Client: The target is SsgB, a sporulation-specific cell division protein from Streptomyces. Its site mixes greasy helical surface, strand backbone and many acidic side chains. How does an 82-residue minibinder satisfy all three?

Target sequence: MSIVIEQPVEARLVAAAPRMPSIPATLHYDRRDPFAVRMTFPAPATLEGVEVCWTFSRELLAAGLKNAEGHGDVRVRPYGYDRTVLEFHAPEGTAVVHVRSGEVRRFLEATSELVPVGLEHLQLDLDHDLAELMRDAC

Starting binder: KKIRIYLKNGYVSFTEEALKEIKEKLKKNPDYKDFLKEFKENNEELYSEIIEQLKEEDLDDEEIEIALFIFALILSKRSKKQ

A model of the two together, with the target as the first chain:
Amino acid sequence: MSIVIEQPVEARLVAAAPRMPSIPATLHYDRRDPFAVRMTFPAPATLEGVEVCWTFSRELLAAGLKNAEGHGDVRVRPYGYDRTVLEFHAPEGTAVVHVRSGEVRRFLEATSELVPVGLEHLQLDLDHDLAELMRDAC
Amino acid sequence: KKIRIYLKNGYVSFTEEALKEIKEKLKKNPDYKDFLKEFKENNEELYSEIIEQLKEEDLDDEEIEIALFIFALILSKRSKKQ
């Protein structure tokens, strides 16, 4: 049984306009963290030469396909008829990328088949997670 | 009806039905209260932010505790992905 979904997406970097180079990013969903998605940018494609990973809300990504969403470190909005803009705000700067909305939608549909929206809590192993957290506290 | 908490990297929602199901599971393991005490001590600003948002919902004190536990658990998982 699958516990992880990965969707390659072509991210176009707006900050390097007018060229807007393509970056081979990946969207990830792990049912063990059912409320979150991650987007990774491989080491060769980043300015610092290290992999960059952003963790953010699945709900934020889904809502961002339809309307501008987010008012913190991660913001998502539609752009035109077939693009979605993601903004990642960090102390060292802001990255703005465009992805095809169809790729994001396909990813979210796959995650919903694995863990339906509204049923995320059923994926939590509360006894295991609590025991692990209490061990770390000691 | 959904309960939603806004965080820097988005928001997390769950239904009152989901809250009740988790409450039943936690009856078997009351240690979650010790975890919450420690989470509050180590994350005072975040704890206050979440509590203020939960108080705007029509929830009793126990339901607020359970919702807070769920958010603290989610945040703790993300910290370990480093």

Consultant: Every structure and outcome here is computed, and none has been measured experimentally. Initially, the binder's strands and their connecting loop hydrogen-bond with target S57, E59 and D73, while its helices cover target H121, L126, L130 and L133. Each candidate is compared with the template, the best design so far.

Client: Imagine a candidate differing from the start only by V12->F + L26->V. How would its affinity compare?

Consultant: Its predicted affinity is higher, and it becomes the template. On the binder's second strand, V12 rests against target F35; the larger phenylalanine also reaches target S57. In the first helix, shortening L26 leaves only a glancing contact with target L126. The binder's own F35 gains target M134, while its S13 loses a backbone hydrogen bond to target E59. The ring's reach may explain the gain, though this pair alone cannot establish that.

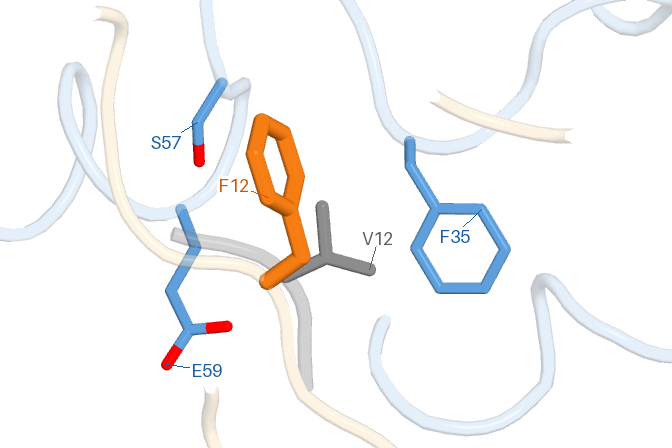
V12->F beside target F35, S57 and E59, with the old side chain gray, the new one orange and target residues blue. Here and below, any dashes link polar atoms that lie close in one sampled model; some don't hold up in repeat predictions, and the text doesn't count them.

Client: Would V26->L be a step backward?

Consultant: More like standing still, by prediction, so V26 stays. The restored leucine finds no lasting contact, even with target L126. Binder Y11 gains hydrogen bonds to target E69 and G70, while binder L73 leaves target L133. Since this reversal matters little, F12 probably supplies the earlier gain.

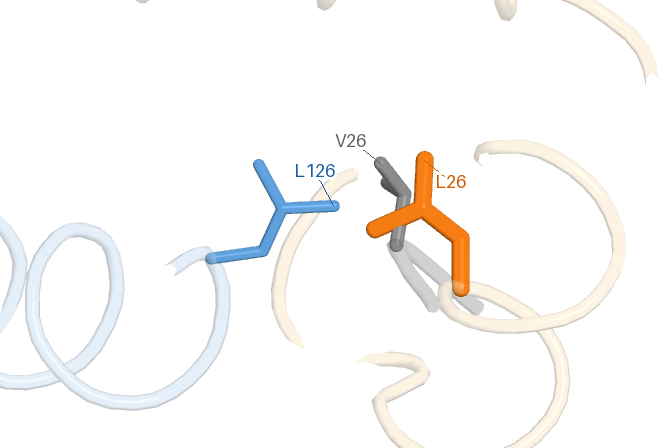
V26->L near target L126.

Client: Would F69->L + Q82->M compromise the binder's hold?

Consultant: Unlikely; the predicted hold stays about the same, and neither edit is kept. In the binder's fourth helix, F69 lies against target L130, which leucine only grazes. Binder position 82, in the tail, has no stable contact either way. Some packing on target D129 and L133 disappears while binder Y11 again gains target E69 and G70, so the changes may offset each other.

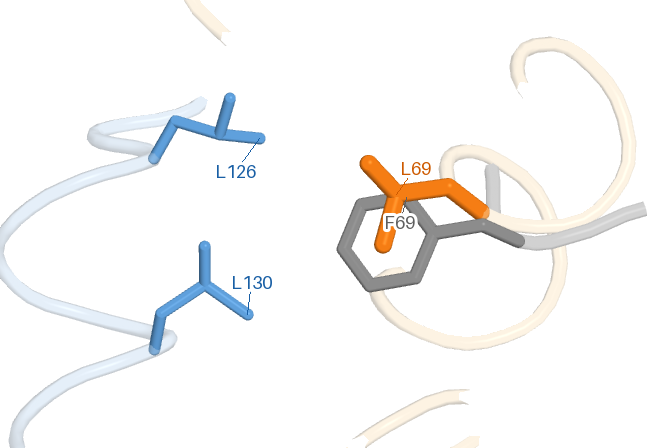
F69->L with target L126 and L130.

Client: How would K8->P + V26->L change engagement with the target?

Consultant: Modelled engagement is essentially unchanged, so the template stands. Proline in the binder's loop loses lysine's packing against target D73 but keeps the backbone hydrogen bond, which may be what matters there. Binder L26 and K25 both settle against target L126, without evident benefit.

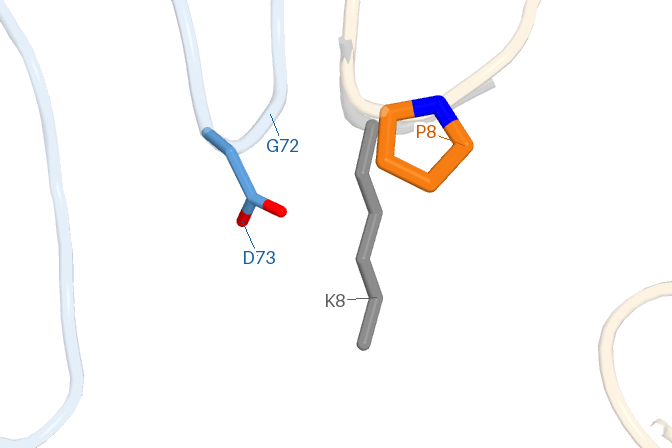
K8->P next to target G72 and D73.

Client: Picture the template with F12->V + R78->K. How does its affinity compare?

Consultant: It is predicted to be lower, and both edits are dropped. Valine keeps target F35 but loses target S57. In the binder's fourth helix, R78 brushes target D33, A36 and T55, and lysine brushes only the first two. The result fits a preference for the ring at position 12, although the lysine may contribute.

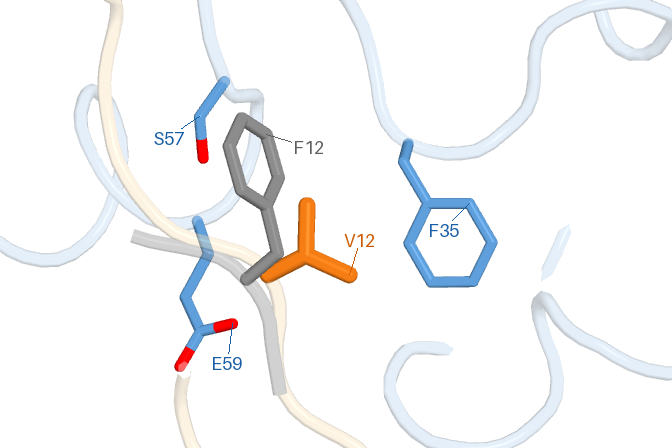
F12->V with target F35, S57 and E59.

Client: Would Y6->E set the binder back?

Consultant: No, it is a predicted step forward and gives the new template. Y6, on the binder's first strand, has no persistent contact in the outgoing template. Glutamate lies against target H71 and hydrogen-bonds to both its backbone and its side chain, suggesting that a flexible acceptor suits this histidine. Binder Y11 also gains target E69 and G70, but those contacts appear in neutral candidates too.

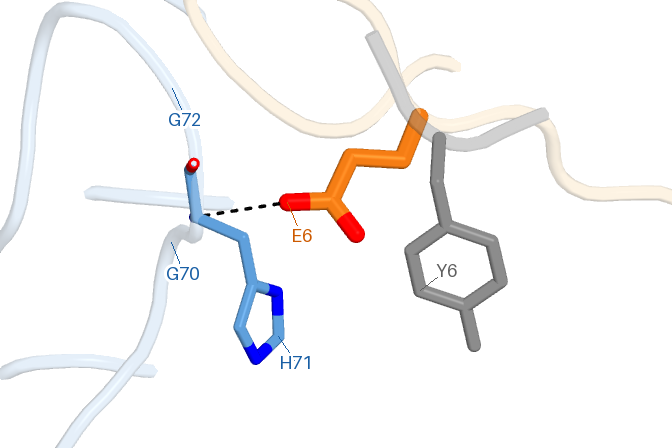
Y6->E alongside target G70, H71 and G72.

Client: Is K8->F + K80->A likely to loosen the hold?

Consultant: No, the computed hold is about the same, and the template stays. Phenylalanine preserves both the backbone bond and the packing with target D73. Alanine in the binder's tail gives up a salt bridge to target D136 and packing there and on target L133. That bridge seems dispensable, unless the other edit compensates.

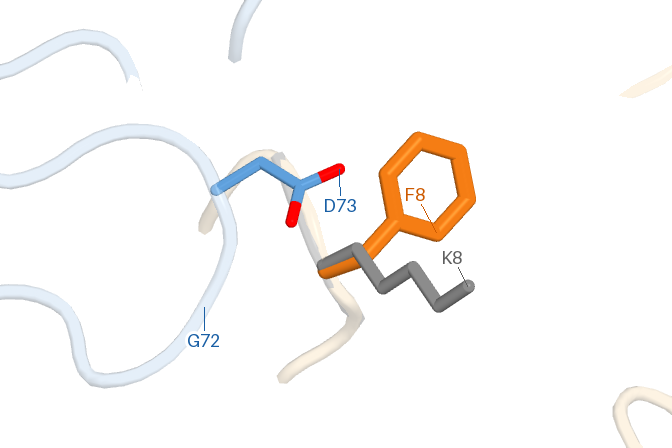
K8->F beside target G72 and D73.

Client: What would E16->K do to engagement?

Consultant: It leaves predicted engagement much as it is, and is not adopted. Neither side chain makes a lasting target contact from this spot in the binder's first helix, which probably explains why reversing the charge is tolerated. Binder F12 and L73 lose their packing on target S57 and L133, respectively, at no apparent cost.

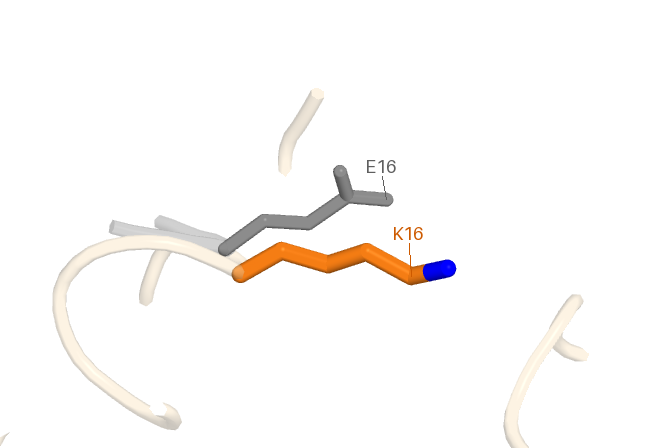
E16->K, with no target residue near enough to draw.

Client: Suppose the only difference is K8->E. Where does affinity land?

Consultant: Predicted affinity is comparable, so K8 remains. Glutamate keeps the contacts with target D73 and adds a backbone bond to target V74, but puts negative charge near that aspartate. These effects may cancel. With proline and phenylalanine also tolerated, this loop position appears to work mainly through its backbone.

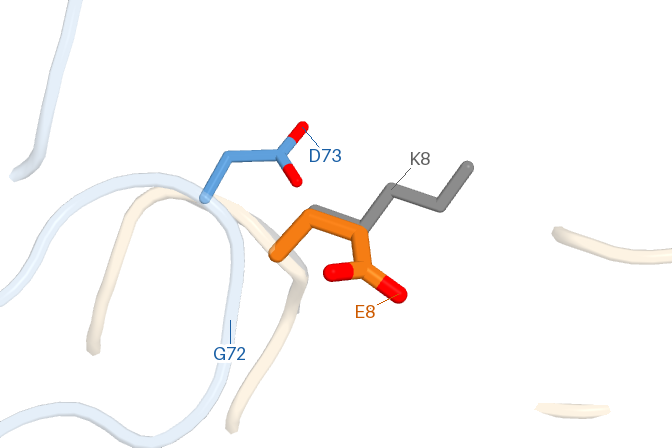
K8->E near target G72 and D73.

Client: Would F35->V + K77->M be a step backward?

Consultant: Yes, predicted binding worsens greatly, and the candidate is discarded. In the template, F35 of the binder's second helix spans target L130, L133 and M134. K77, in its fourth helix, forms a salt bridge with target D129 and a hydrogen bond to the backbone of target R32. The candidate cannot be placed reliably, so its contacts are unknown. Valine offers less hydrophobic surface and methionine lacks lysine's charged tip; either could be responsible.

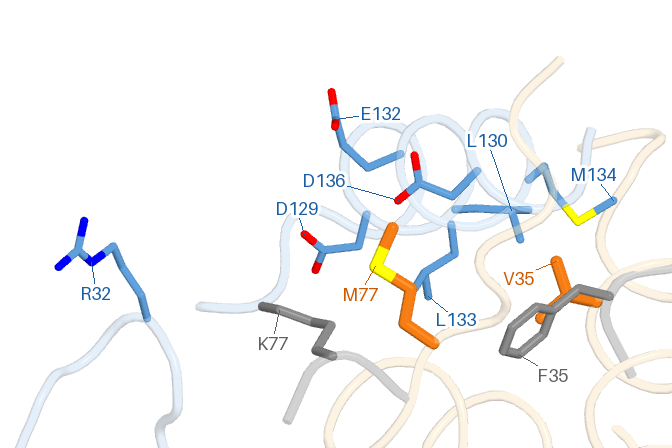
F35->V + K77->M laid onto the template's pose, with target R32, D129, L130, L133 and M134 among the residues drawn.

Client: How would E38->M + R78->M alter engagement?

Consultant: It greatly strengthens predicted engagement, and this becomes the template. In the binder's second helix, E38 only skims target M134 and A137, whereas methionine packs against both. Binder R78 has a salt bridge to target D33; M78 instead nestles against target A36, T55 and F56, with a backbone hydrogen bond to target R38. Binder N9 loses its bond to target T55, and binder L73 leaves target L133. Both patches plausibly prefer nonpolar side chains, but the credit cannot be divided between the edits.

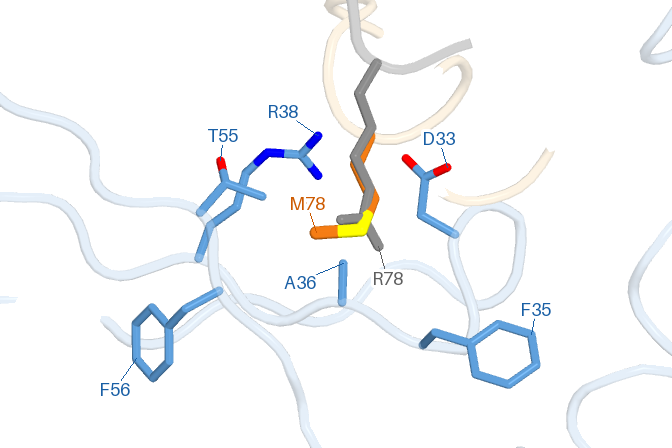
R78->M among target D33, F35, A36, R38, T55 and F56.

Client: Would L73->F put the hold at risk?

Consultant: Yes, the modelled hold is severely compromised, so L73 stays. From the binder's fourth helix, leucine sits against target D129. Phenylalanine finds no stable partner, the pose shifts, and binder K80 loses its salt bridge to target D136. The ring is probably too bulky or rigid for this spot.

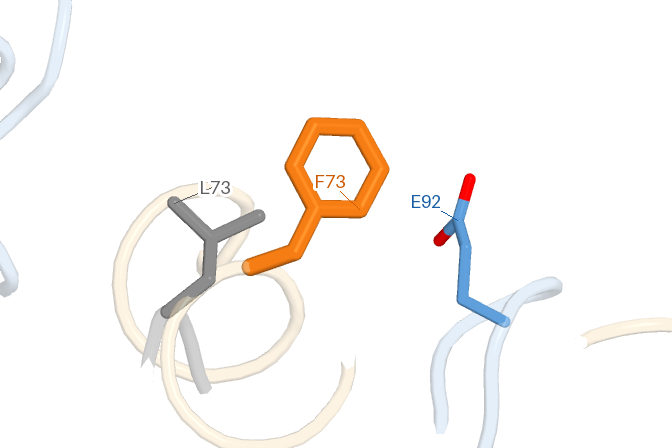
L73->F with target E92, the old binder laid onto the new pose.

Client: How does engagement respond to K20->E + M78->F?

Consultant: It weakens in the prediction, and the template is retained. Binder position 20, in the first helix, has no regular contact before or after. F78 keeps target A36, T55 and F56 and adds target F35, but loses the backbone bond to target R38. Binder K81 also comes near the similarly charged target R32. Those costs may outweigh the added packing, though an effect of E20 cannot be excluded.

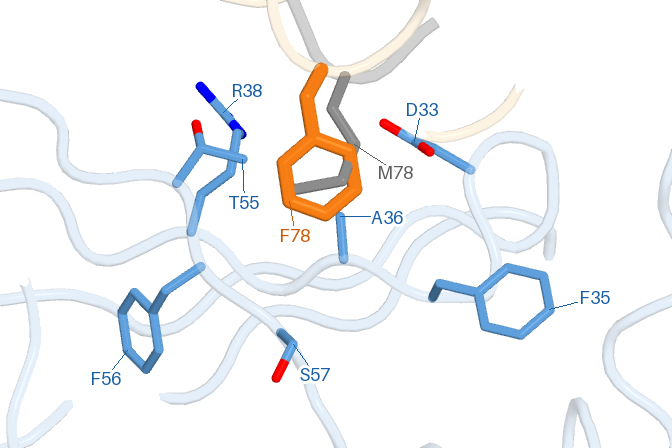
M78->F amid target residues including F35, A36, R38, T55 and F56.

Client: Imagine changing only K77->N. How would affinity compare?

Consultant: Expected affinity is far lower, so K77 is kept. Its links to target D129 and R32 vanish, and the binder adopts a different pose, with asparagine bonding to the backbone of target C53 and touching target W54. This single edit suggests that lysine's length and positive charge help fix the binder's orientation.

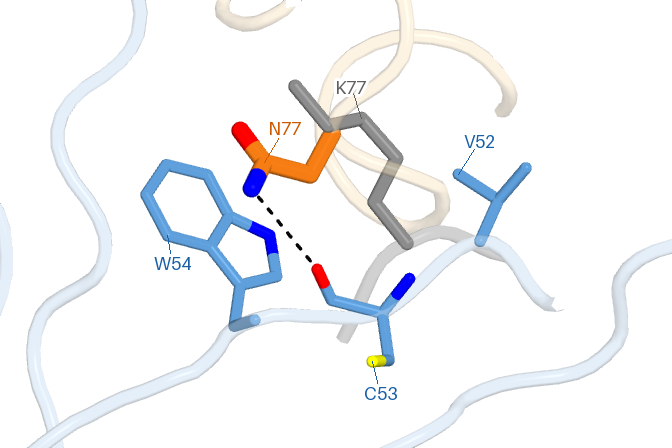
K77->N with target V52, C53 and W54, the old binder laid onto the new pose.

Client: Would V26->Q + N29->G lose ground?

Consultant: Yes, predicted binding falls sharply, and neither edit is carried forward. N29, in the loop after the binder's first helix, hydrogen-bonds to target D127 and leans on target L130; glycine does neither. Glutamine loses valine's faint contact with target L126. The pose shifts, and binder F69 leaves target L130. Lost loop contacts, added flexibility or the polar glutamine could each contribute.

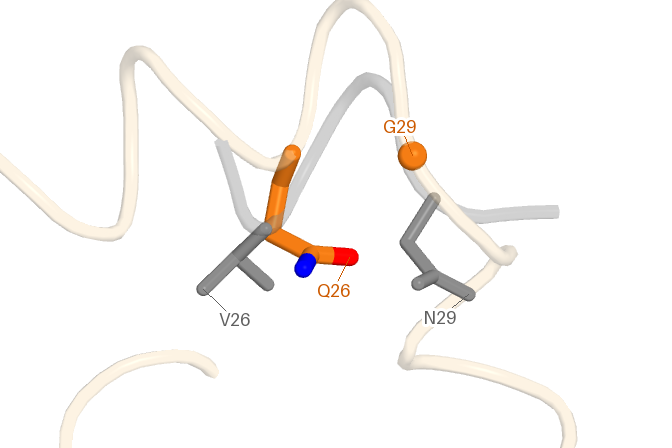
V26->Q + N29->G, the old binder laid onto the new pose, with no target residue close enough to draw.

Client: Would M38->K + M78->R compromise the hold?

Consultant: Yes, the predicted hold is much weaker, and the template stands. Lysine retains target M134 but loses target A137. Arginine contacts target D33, A36 and T55, giving up target F56 and the bond to target R38. Binder N9 regains target T55 and binder D34 meets target M134, without rescuing the result. Again, charge seems to suit at least one of these positions poorly.

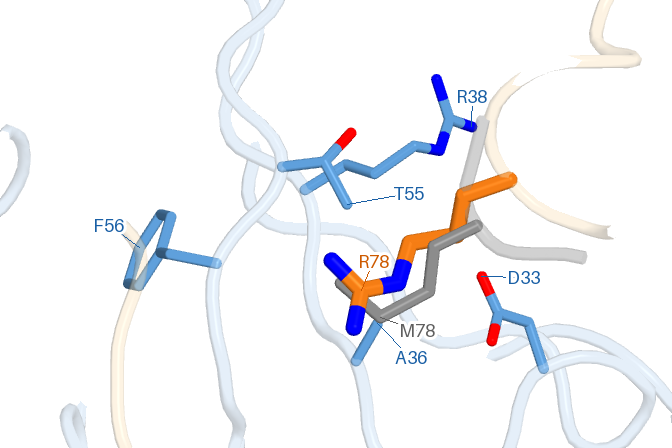
M78->R with target D33, A36, R38, T55 and F56.

Client: Which design is best overall?

Consultant: The one carrying Y6->E + V12->F + L26->V + E38->M + R78->M. It is predicted to bind far better than the start, with a confidently modelled interface.

Final binder: KKIRIELKNGYFSFTEEALKEIKEKVKKNPDYKDFLKMFKENNEELYSEIIEQLKEEDLDDEEIEIALFIFALILSKMSKKQ

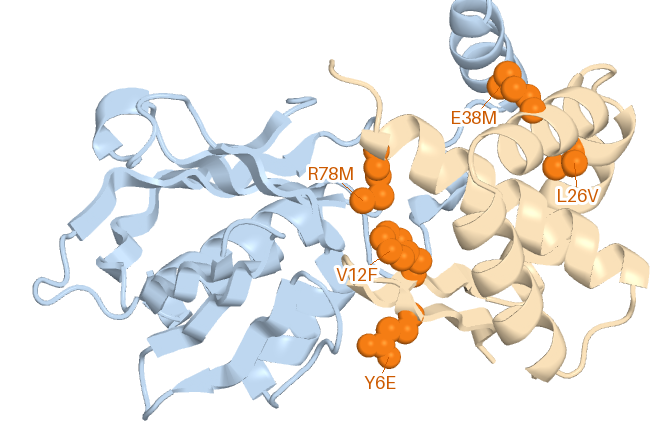
The whole final complex, with the target pale blue, the binder pale orange and side chains that differ from the start as orange spheres.

Client: What does this target want from a binder?

Consultant: The predictions favor well-fitted hydrophobic packing held in place by polar anchors. For packing, that means binder F12 against target F35, the binder's F35 and M38 along the target helix from L130 to A137, and binder M78 against target A36, T55 and F56. Support for binder F35 and both methionines comes only from paired edits. For anchoring, they favor an acceptor at binder position 6 for target H71, lysine at binder 77 for target D129 and R32, and probably asparagine at binder 29 for target D127, alongside the backbone bonds to target S57 and D73.

Binder positions 8 and 16 appear tolerant, and 26 accepts valine or leucine. The predictions argue against phenylalanine at binder 73 and possibly 78, a short neutral side chain at 77, and charged residues at 38 and 78 together.